Client: The target is an FeS cluster biogenesis domain-containing protein from Planctomycetota: MAVTLTEAASSEIRRIMESEKREDAFVRMHIIGGGCSGLQYQLGFDTEFDPKADARYDHNGVSLVTRKKFALHLDGTTIDYQDGPIAAGFSVENPNYPNTGGCPGCGGG

The starting design is a 93-residue minibinder: SLYRLRRRRPPRFPYLPGYSEEVIRLLREFRRRLERGELSEREIYRYLRRIERLARGRMHAHAHMDKEGRMHIHIQARIGRKTYLFPFEAEPN

In silico complex, binder last:
């Protein structure tokens, strides 16, 4: 499978869907940019699925959708959820963009 | 107009391993001022640009307005092999 939701991530998504009355939606992972520091992600609910352009991954009763064109970039990506000292929030681990120590020259103001 | 947090459980930044004290202080200041409704739209974007610059490419921060006039602020931070997502929502006072 290209993209995986952990049970913790799926559980939290189901909770949010119930709370916001979005049970008829799926979760879309958007790639909103990229650079030497890796991909920039946004998770959101959506209802518009294009079978020609979108890929769907089902995990623990939750549908996760991404654009097919990002499949190789996202292969092996895991989305998790944690409630810890950093924040209660989602995290993304993508083996295709491993940890690097900052990018020289990126983020010039 | 000034903007104030509306999220039930806003992100906290008590520990960000590998990030400078200056970045951590800036994030805490940003959250505090947003909680207090002290920031204009322009000031929010100014904070986001400063955060990205000081984090030397390890953070990305952006914001957009929805049709209801609420501001959605997305900060992400790399820590180890993971990218942590810190969403904020703010509304006009």
């Amino acid at each position: 499978m290209a993209v995986t939701l952990t049970e913790a991530a799926s559980s939290e998504i189901r909770r949010i869907m119930e709370s916001e009355k979005r049970e008829d939606a799926f979760v879309r992972m958007h790639i909103i940019g990229g650079g030497c520091s890796g991909l920039q992600y946004q998770l959101g609910f959506d209802t518009e699925f294009d079978p020609k352009a979108d890929a769907r991954y089902d995990h623990n009763g939750v549908s996760l959708v991404t654009r097919k064109k990002f499949a190789l970039h996202l292969d092996g990506t895991t989305i998790d959820y944690q409630d810890g000292p950093i924040a209660a929030g989602f995290s993304v681990e993508n083996p295709n963009y491993p940890n690097t120590g900052g990018c020289p020259g990126c983020g010039g103001g | 107009s000034l903007y104030r947090l509306r999220r039930r459980r806003p992100p906290r930044f008590p520990y960000l391993p590998g990030y400078s004290e200056e970045v951590i202080r800036l994030l805490r200041e940003f959250r505090r001022r947003l909680e207090r409704g002290e920031l204009s739209e322009r000031e929010i974007y100014r904070y986001l640009r400063r955060i990205e610059r000081l984090a030397r490419g390890r953070m990305h921060a952006h914001a957009h307005m929805d049709k209801e006039g609420r501001m959605h602020i997305h900060i992400q931070a790399r820590i180890g092999r993971k990218t942590y997502l810190f969403p904020f929502e703010a509304e006009p006072n």

How does it sit?

Consultant: Its fourth strand pairs with a target strand, binder Thr83 and Leu85 making backbone hydrogen bonds to target Val92 and Phe90. Nearby, binder Tyr84 rests against target Gln82 and Ser91, and binder Arg81 forms a salt bridge with target Glu93. All structures and outcomes here are computed, not measured.

Client: Do the binder substitutions R9K and Y84T weaken or strengthen its grip?

Consultant: They weaken the predicted grip. Binder position 9 trades a hydrogen bond with target Tyr81 for a salt bridge with target Asp83, while Thr84 only grazes the target. Losing the ring's packing may be the cost, though neither change is isolated. The starting design remains the template, the best so far, on which each trial builds.

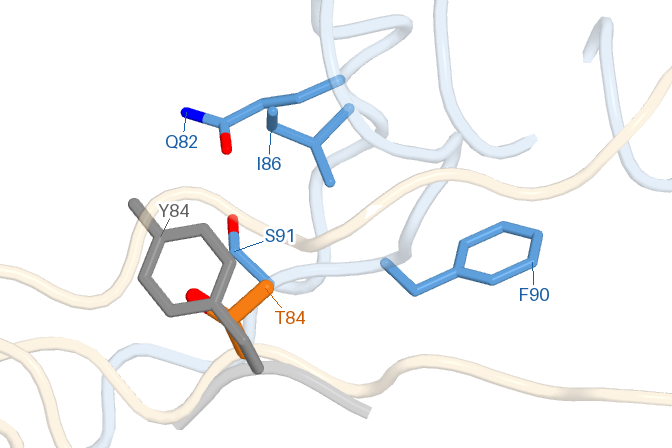
Y84T near target Gln82, Phe90 and Ser91, with the old side chain gray, the new one orange and target residues blue. Each close-up shows one of several predicted models, with close polar atoms joined by dashes; only those that persist from model to model count as bonds in the text.

Client: Can you tell me whether P87Y improves or worsens binding?

Consultant: It improves predicted binding and joins the template. Neither residue holds a steady target contact, so contacts don't explain the gain. Tyrosine may suit the binder's fourth strand better, since proline lacks the backbone NH used in strand pairing.

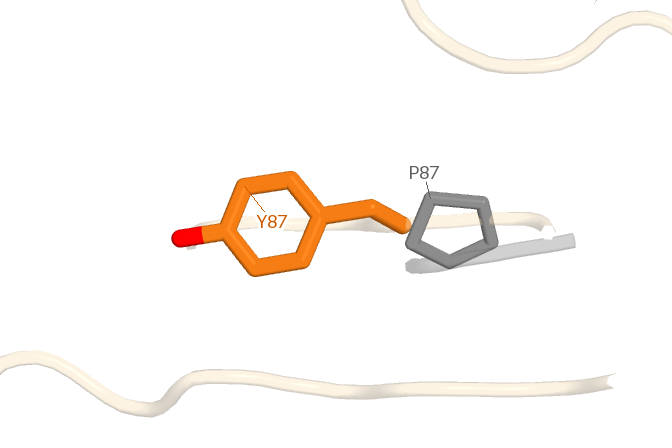
P87Y, with no target residue close enough to draw.

Client: What's the binding outcome of P14N?

Consultant: No meaningful shift is predicted, so the template stands. In a binder loop, Pro14 brushes target Pro85 and Ile86. Asparagine makes a backbone hydrogen bond with that isoleucine, apparently to little benefit.

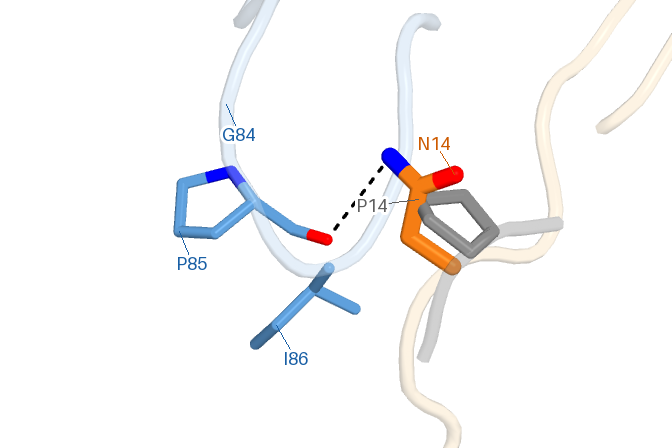
P14N beside target Gly84, Pro85 and Ile86.

Client: Do R9E and R78K weaken or strengthen the grip?

Consultant: Neither; the modelled grip is essentially unchanged, and both are dropped. Binder Arg9 pairs with target Glu12 but lies near the like-charged target Arg15, and glutamate loses both contacts. At binder position 78, lysine replaces a hydrogen bond to the target's Ser37 backbone with packing against target Ser37 and Asn99. Gains and losses may cancel.

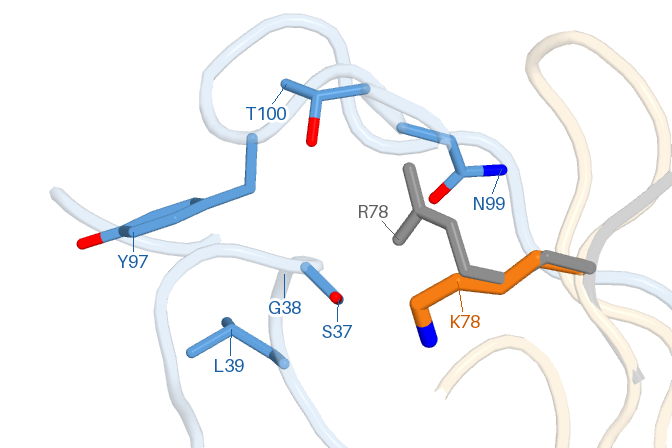
R78K near target Ser37, Asn99 and Thr100.

Client: Do F13V and Y84M improve or worsen binding?

Consultant: They worsen predicted binding greatly. Binder position 13 has no lasting target contact either way, while binder Met84 keeps target Ser91 but loses target Gln82. That loss could matter, or Phe13 could support the binder's own loop; this trial can't separate them.

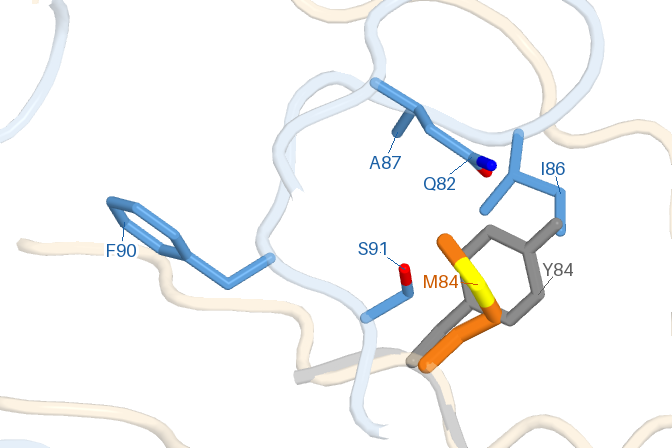
Y84M near target Gln82, Phe90 and Ser91.

Client: What's the outcome of R78S?

Consultant: No meaningful shift in computed binding, so arginine stays. Serine gives up the bond to target Ser37 and lies against target Asn99, which also gains hydrogen bonds from binder Lys82 and Thr83. A long, positive side chain seems dispensable here.

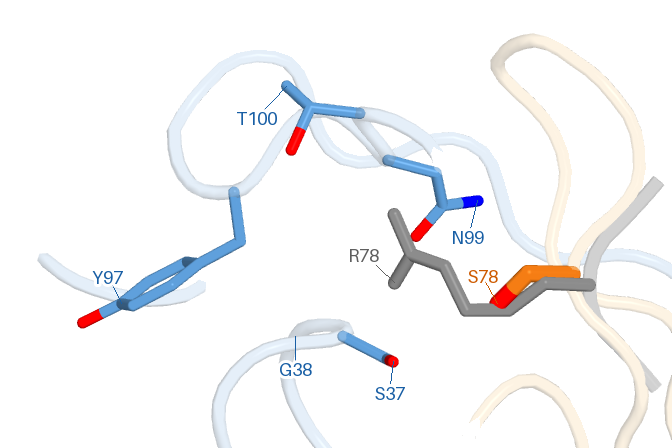
R78S near target Ser37, Asn99 and Thr100.

Client: Would P17K with E89I weaken or strengthen the grip?

Consultant: Weaken it sharply, the predictions say. Binder Pro17 packs against target Ile86, and lysine loses that nonpolar contact. Binder Ile89 removes a negative charge near target Glu20 but hardly touches it. Binder Leu85 also loses its packing with target Phe90, so the losses may outweigh any relief from repulsion.

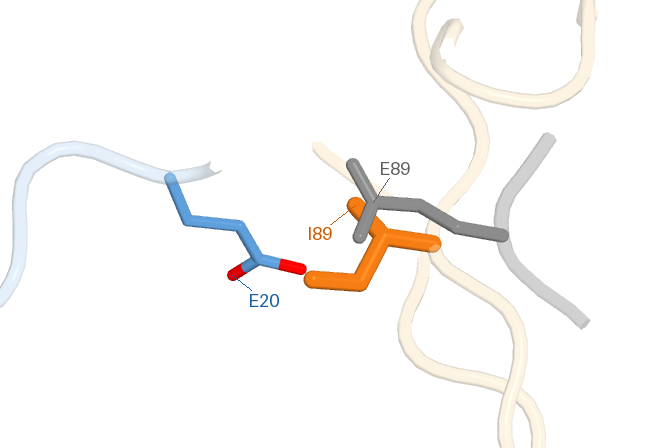
E89I beside target Glu20.

Client: Does Y84N improve or worsen binding?

Consultant: It greatly worsens modelled binding. Tyrosine's packing against target Gln82 and Ser91 gives way to glancing contacts with target Ala87, Phe90 and Ser91. This lone substitution suggests that a short, polar side chain covers the patch poorly, which also fits the threonine trial.

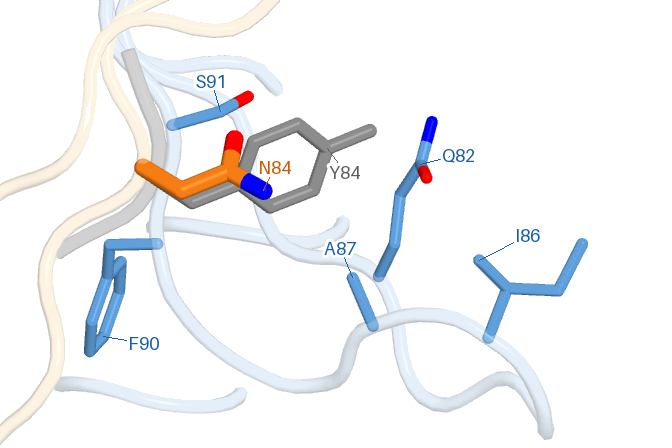
Y84N near target Gln82, Ala87, Phe90 and Ser91.

Client: What's the binding outcome of R12M with K82G?

Consultant: A large predicted reduction. In the template, binder Arg12 skims target Ala87 and Ala88, and binder Lys82 leans on target Ser91. The variant can't be placed reliably on the target, so its contacts are unknown. Flexible glycine may loosen the pairing strand, but losing arginine could also matter.

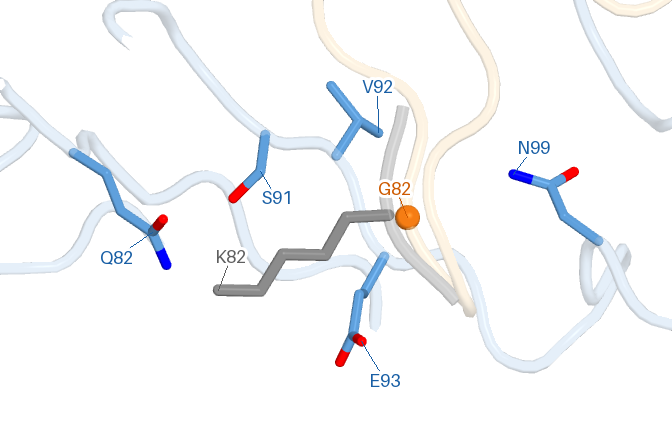
K82G near target Ser91, Val92 and Glu93.

Client: Do R12L and H62R weaken or strengthen the grip?

Consultant: They are expected to weaken it. Binder Arg62 packs against target Ile32 and hydrogen-bonds to target Gln42, both of which histidine only brushes. However, binder Leu12 just grazes target Ala88, and binder Leu85 loses its packing with target Phe90. Either substitution could be responsible.

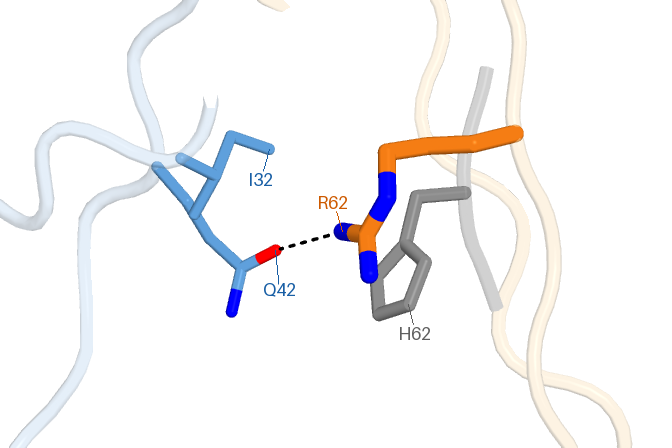
H62R beside target Ile32 and Gln42.

Client: Can you tell me whether I79R with R81E improves or worsens binding?

Consultant: The pair worsens predicted binding severely. Binder position 79 loses a faint contact with target Ile86. At binder position 81, the salt bridge to target Glu93 becomes a meeting of negative charges. That reversal is a plausible cause, despite new contacts with target Asn94 and Pro98.

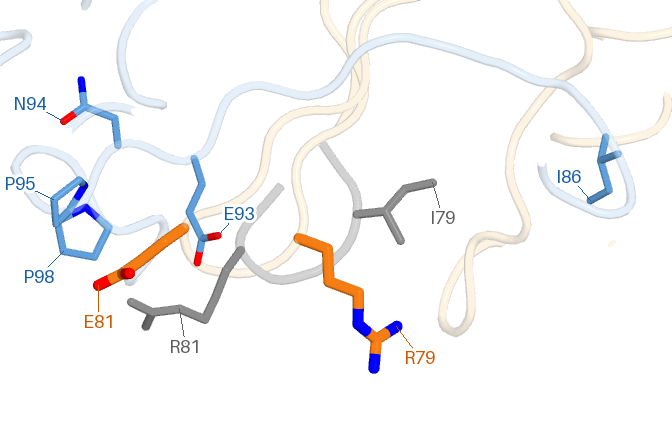
R81E and I79R with target Ile86, Glu93, Asn94 and Pro98.

Client: What comes of H64F with Q76M?

Consultant: A large reduction in computed binding. Binder Phe64 sits more fully against target Gln42 than histidine does. Binder Met76 packs against target Gln40 and Tyr41, but cannot replace glutamine's hydrogen bonds to the target backbone at Leu39 and Tyr41. Their loss is the likelier cause, though it isn't isolated.

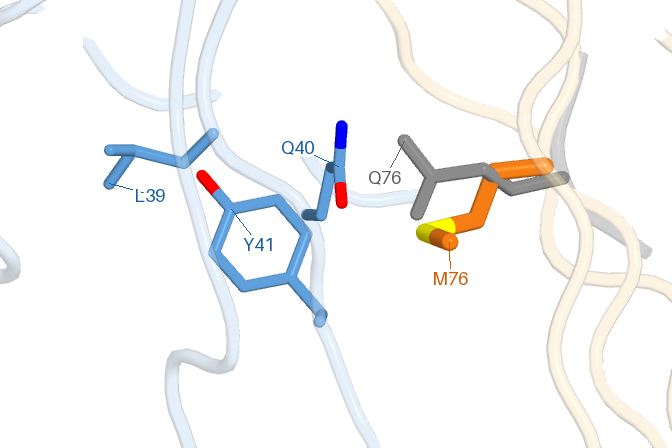
Q76M beside target Leu39, Gln40 and Tyr41.

Client: Does R12G weaken or strengthen the grip?

Consultant: It greatly weakens the modelled grip. Both residues merely skim target Ala87 and Ala88, so local contacts explain little, although binder Leu85 again loses its packing with target Phe90. Every trial replacing binder Arg12 so far fares worse, suggesting that arginine helps position its loop or supplies useful charge.

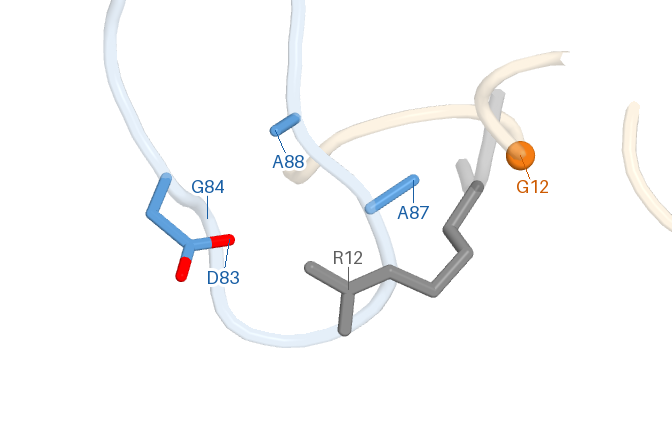
R12G near target Asp83, Ala87 and Ala88.

Client: Do R78P and E89I improve or worsen binding?

Consultant: They improve predicted binding greatly, and both enter the template. Binder Pro78 rests on target Asn99, giving up arginine's contacts with target Ser37 and Thr100. Binder Ile89 packs against target Glu20, where glutamate puts like charges together. Binder Arg6 also engages target Ser19 and Glu20, and binder Arg7 pairs with target Glu12. Relieving repulsion may help, but E89I fares badly alongside P17K, so neither substitution earns the credit alone.

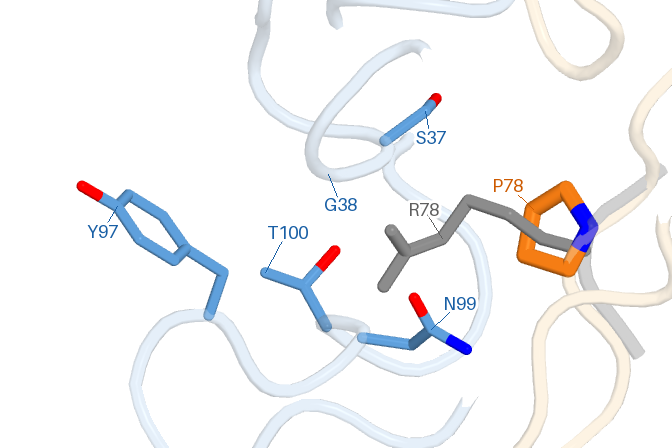
R78P near target Ser37, Asn99 and Thr100.

Client: What's the binding outcome of P14N with Y45R?

Consultant: No meaningful shift is expected, and neither is kept. Binder Asn14 retains proline's packing against target Ile86 and adds a backbone hydrogen bond, again without evident benefit. Position 45, in a binder helix, makes no stable target contact with either side chain.

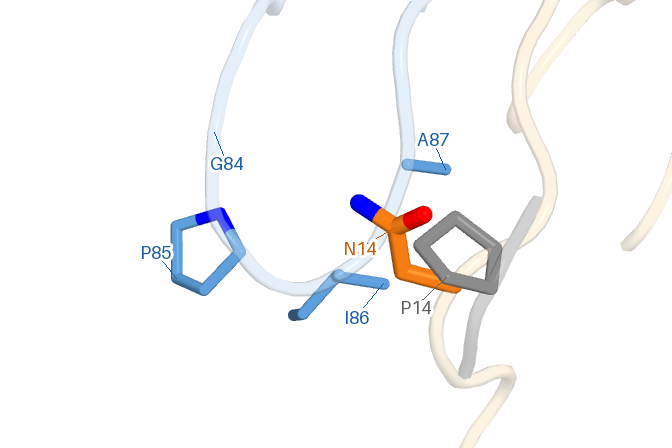
P14N beside target Pro85, Ile86 and Ala87.

Client: Does P14N with Y84M weaken or strengthen the grip?

Consultant: It strengthens the predicted grip, and both join the template. Binder Asn14 keeps the packing against target Ile86 and adds hydrogen bonds to the target backbone at Pro85 and Ile86. Binder position 84 moves from target Gln82 and Ala87 to target Gly89 and Ser91, where flexible methionine may fit well. P14N looks neutral in earlier trials and Y84M fares badly with F13V, so the benefit seems to depend on context.

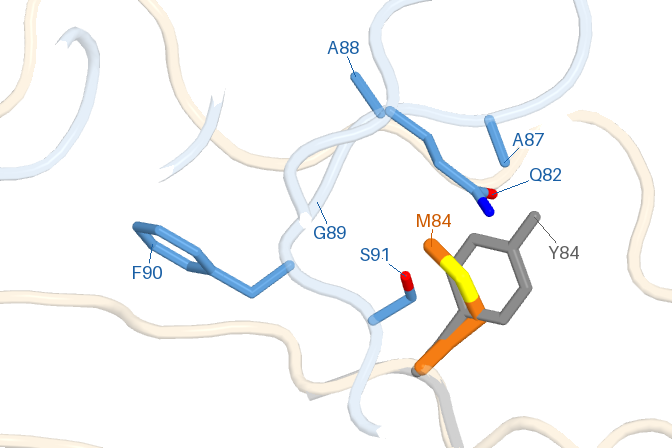
Y84M near target Gln82, Ala87, Gly89 and Ser91.

Client: Does K67R improve or worsen binding?

Consultant: Neither; it looks neutral in the predictions, so lysine stays. Both side chains reach from a binder loop to form a salt bridge with target Glu48, suggesting that either positive charge serves.

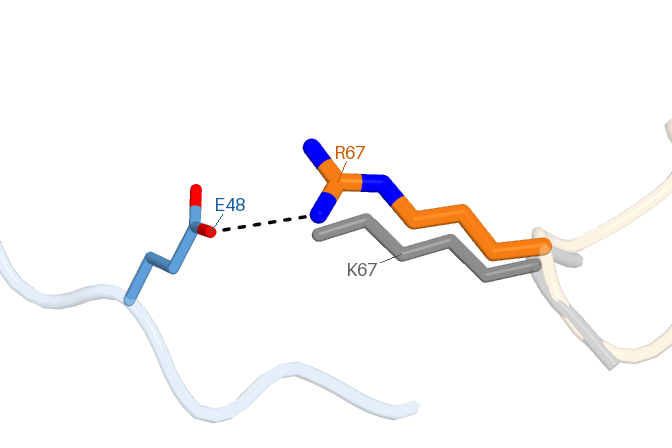
K67R beside target Glu48.

Client: Which design is best overall?

Consultant: The one carrying P14N, R78P, Y84M, P87Y and E89I. It has a confidently modelled interface and is predicted to bind far better than the start: SLYRLRRRRPPRFNYLPGYSEEVIRLLREFRRRLERGELSEREIYRYLRRIERLARGRMHAHAHMDKEGRMHIHIQAPIGRKTMLFYFIAEPN

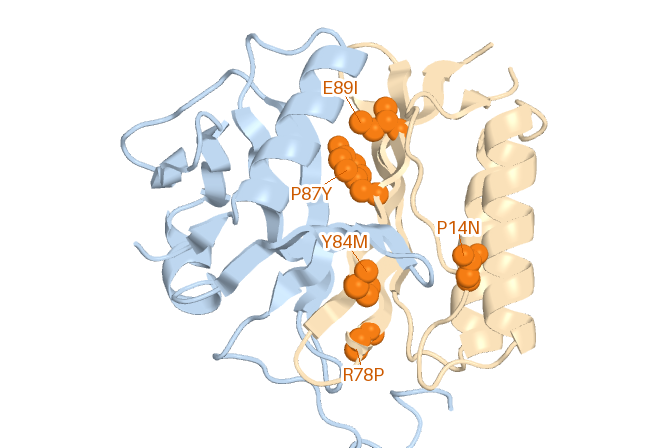
The final complex, with the target pale blue, the binder pale orange and side chains that differ from the start as orange spheres.

Client: What does this target want from a binder?

Consultant: The predictions favor a strand paired with target Phe90 and Val92 and lined with sizeable, mostly nonpolar side chains. In the final model, binder Met84 covers target Gly89 and Ser91, binder Leu85 and Tyr87 meet target Leu43 and Phe90, and binder Ile89 lies against target Glu20 and Phe45.

Around that strand, they favor keeping binder Gln76 for its bonds to the target backbone, a positive charge at binder position 81 facing target Glu93, and binder Arg12, which in the final model pairs with target Asp83. Binder Pro78 against target Asn99 and binder Asn14 against target Ile86 are favored in combination with other substitutions.

They disfavor short, polar residues at binder position 84, proline at 87 and glycine at 12. Less certainly, because the evidence comes from paired substitutions, they also argue against glycine at binder position 82, a negative charge at 81, and replacing binder Phe13 or Pro17.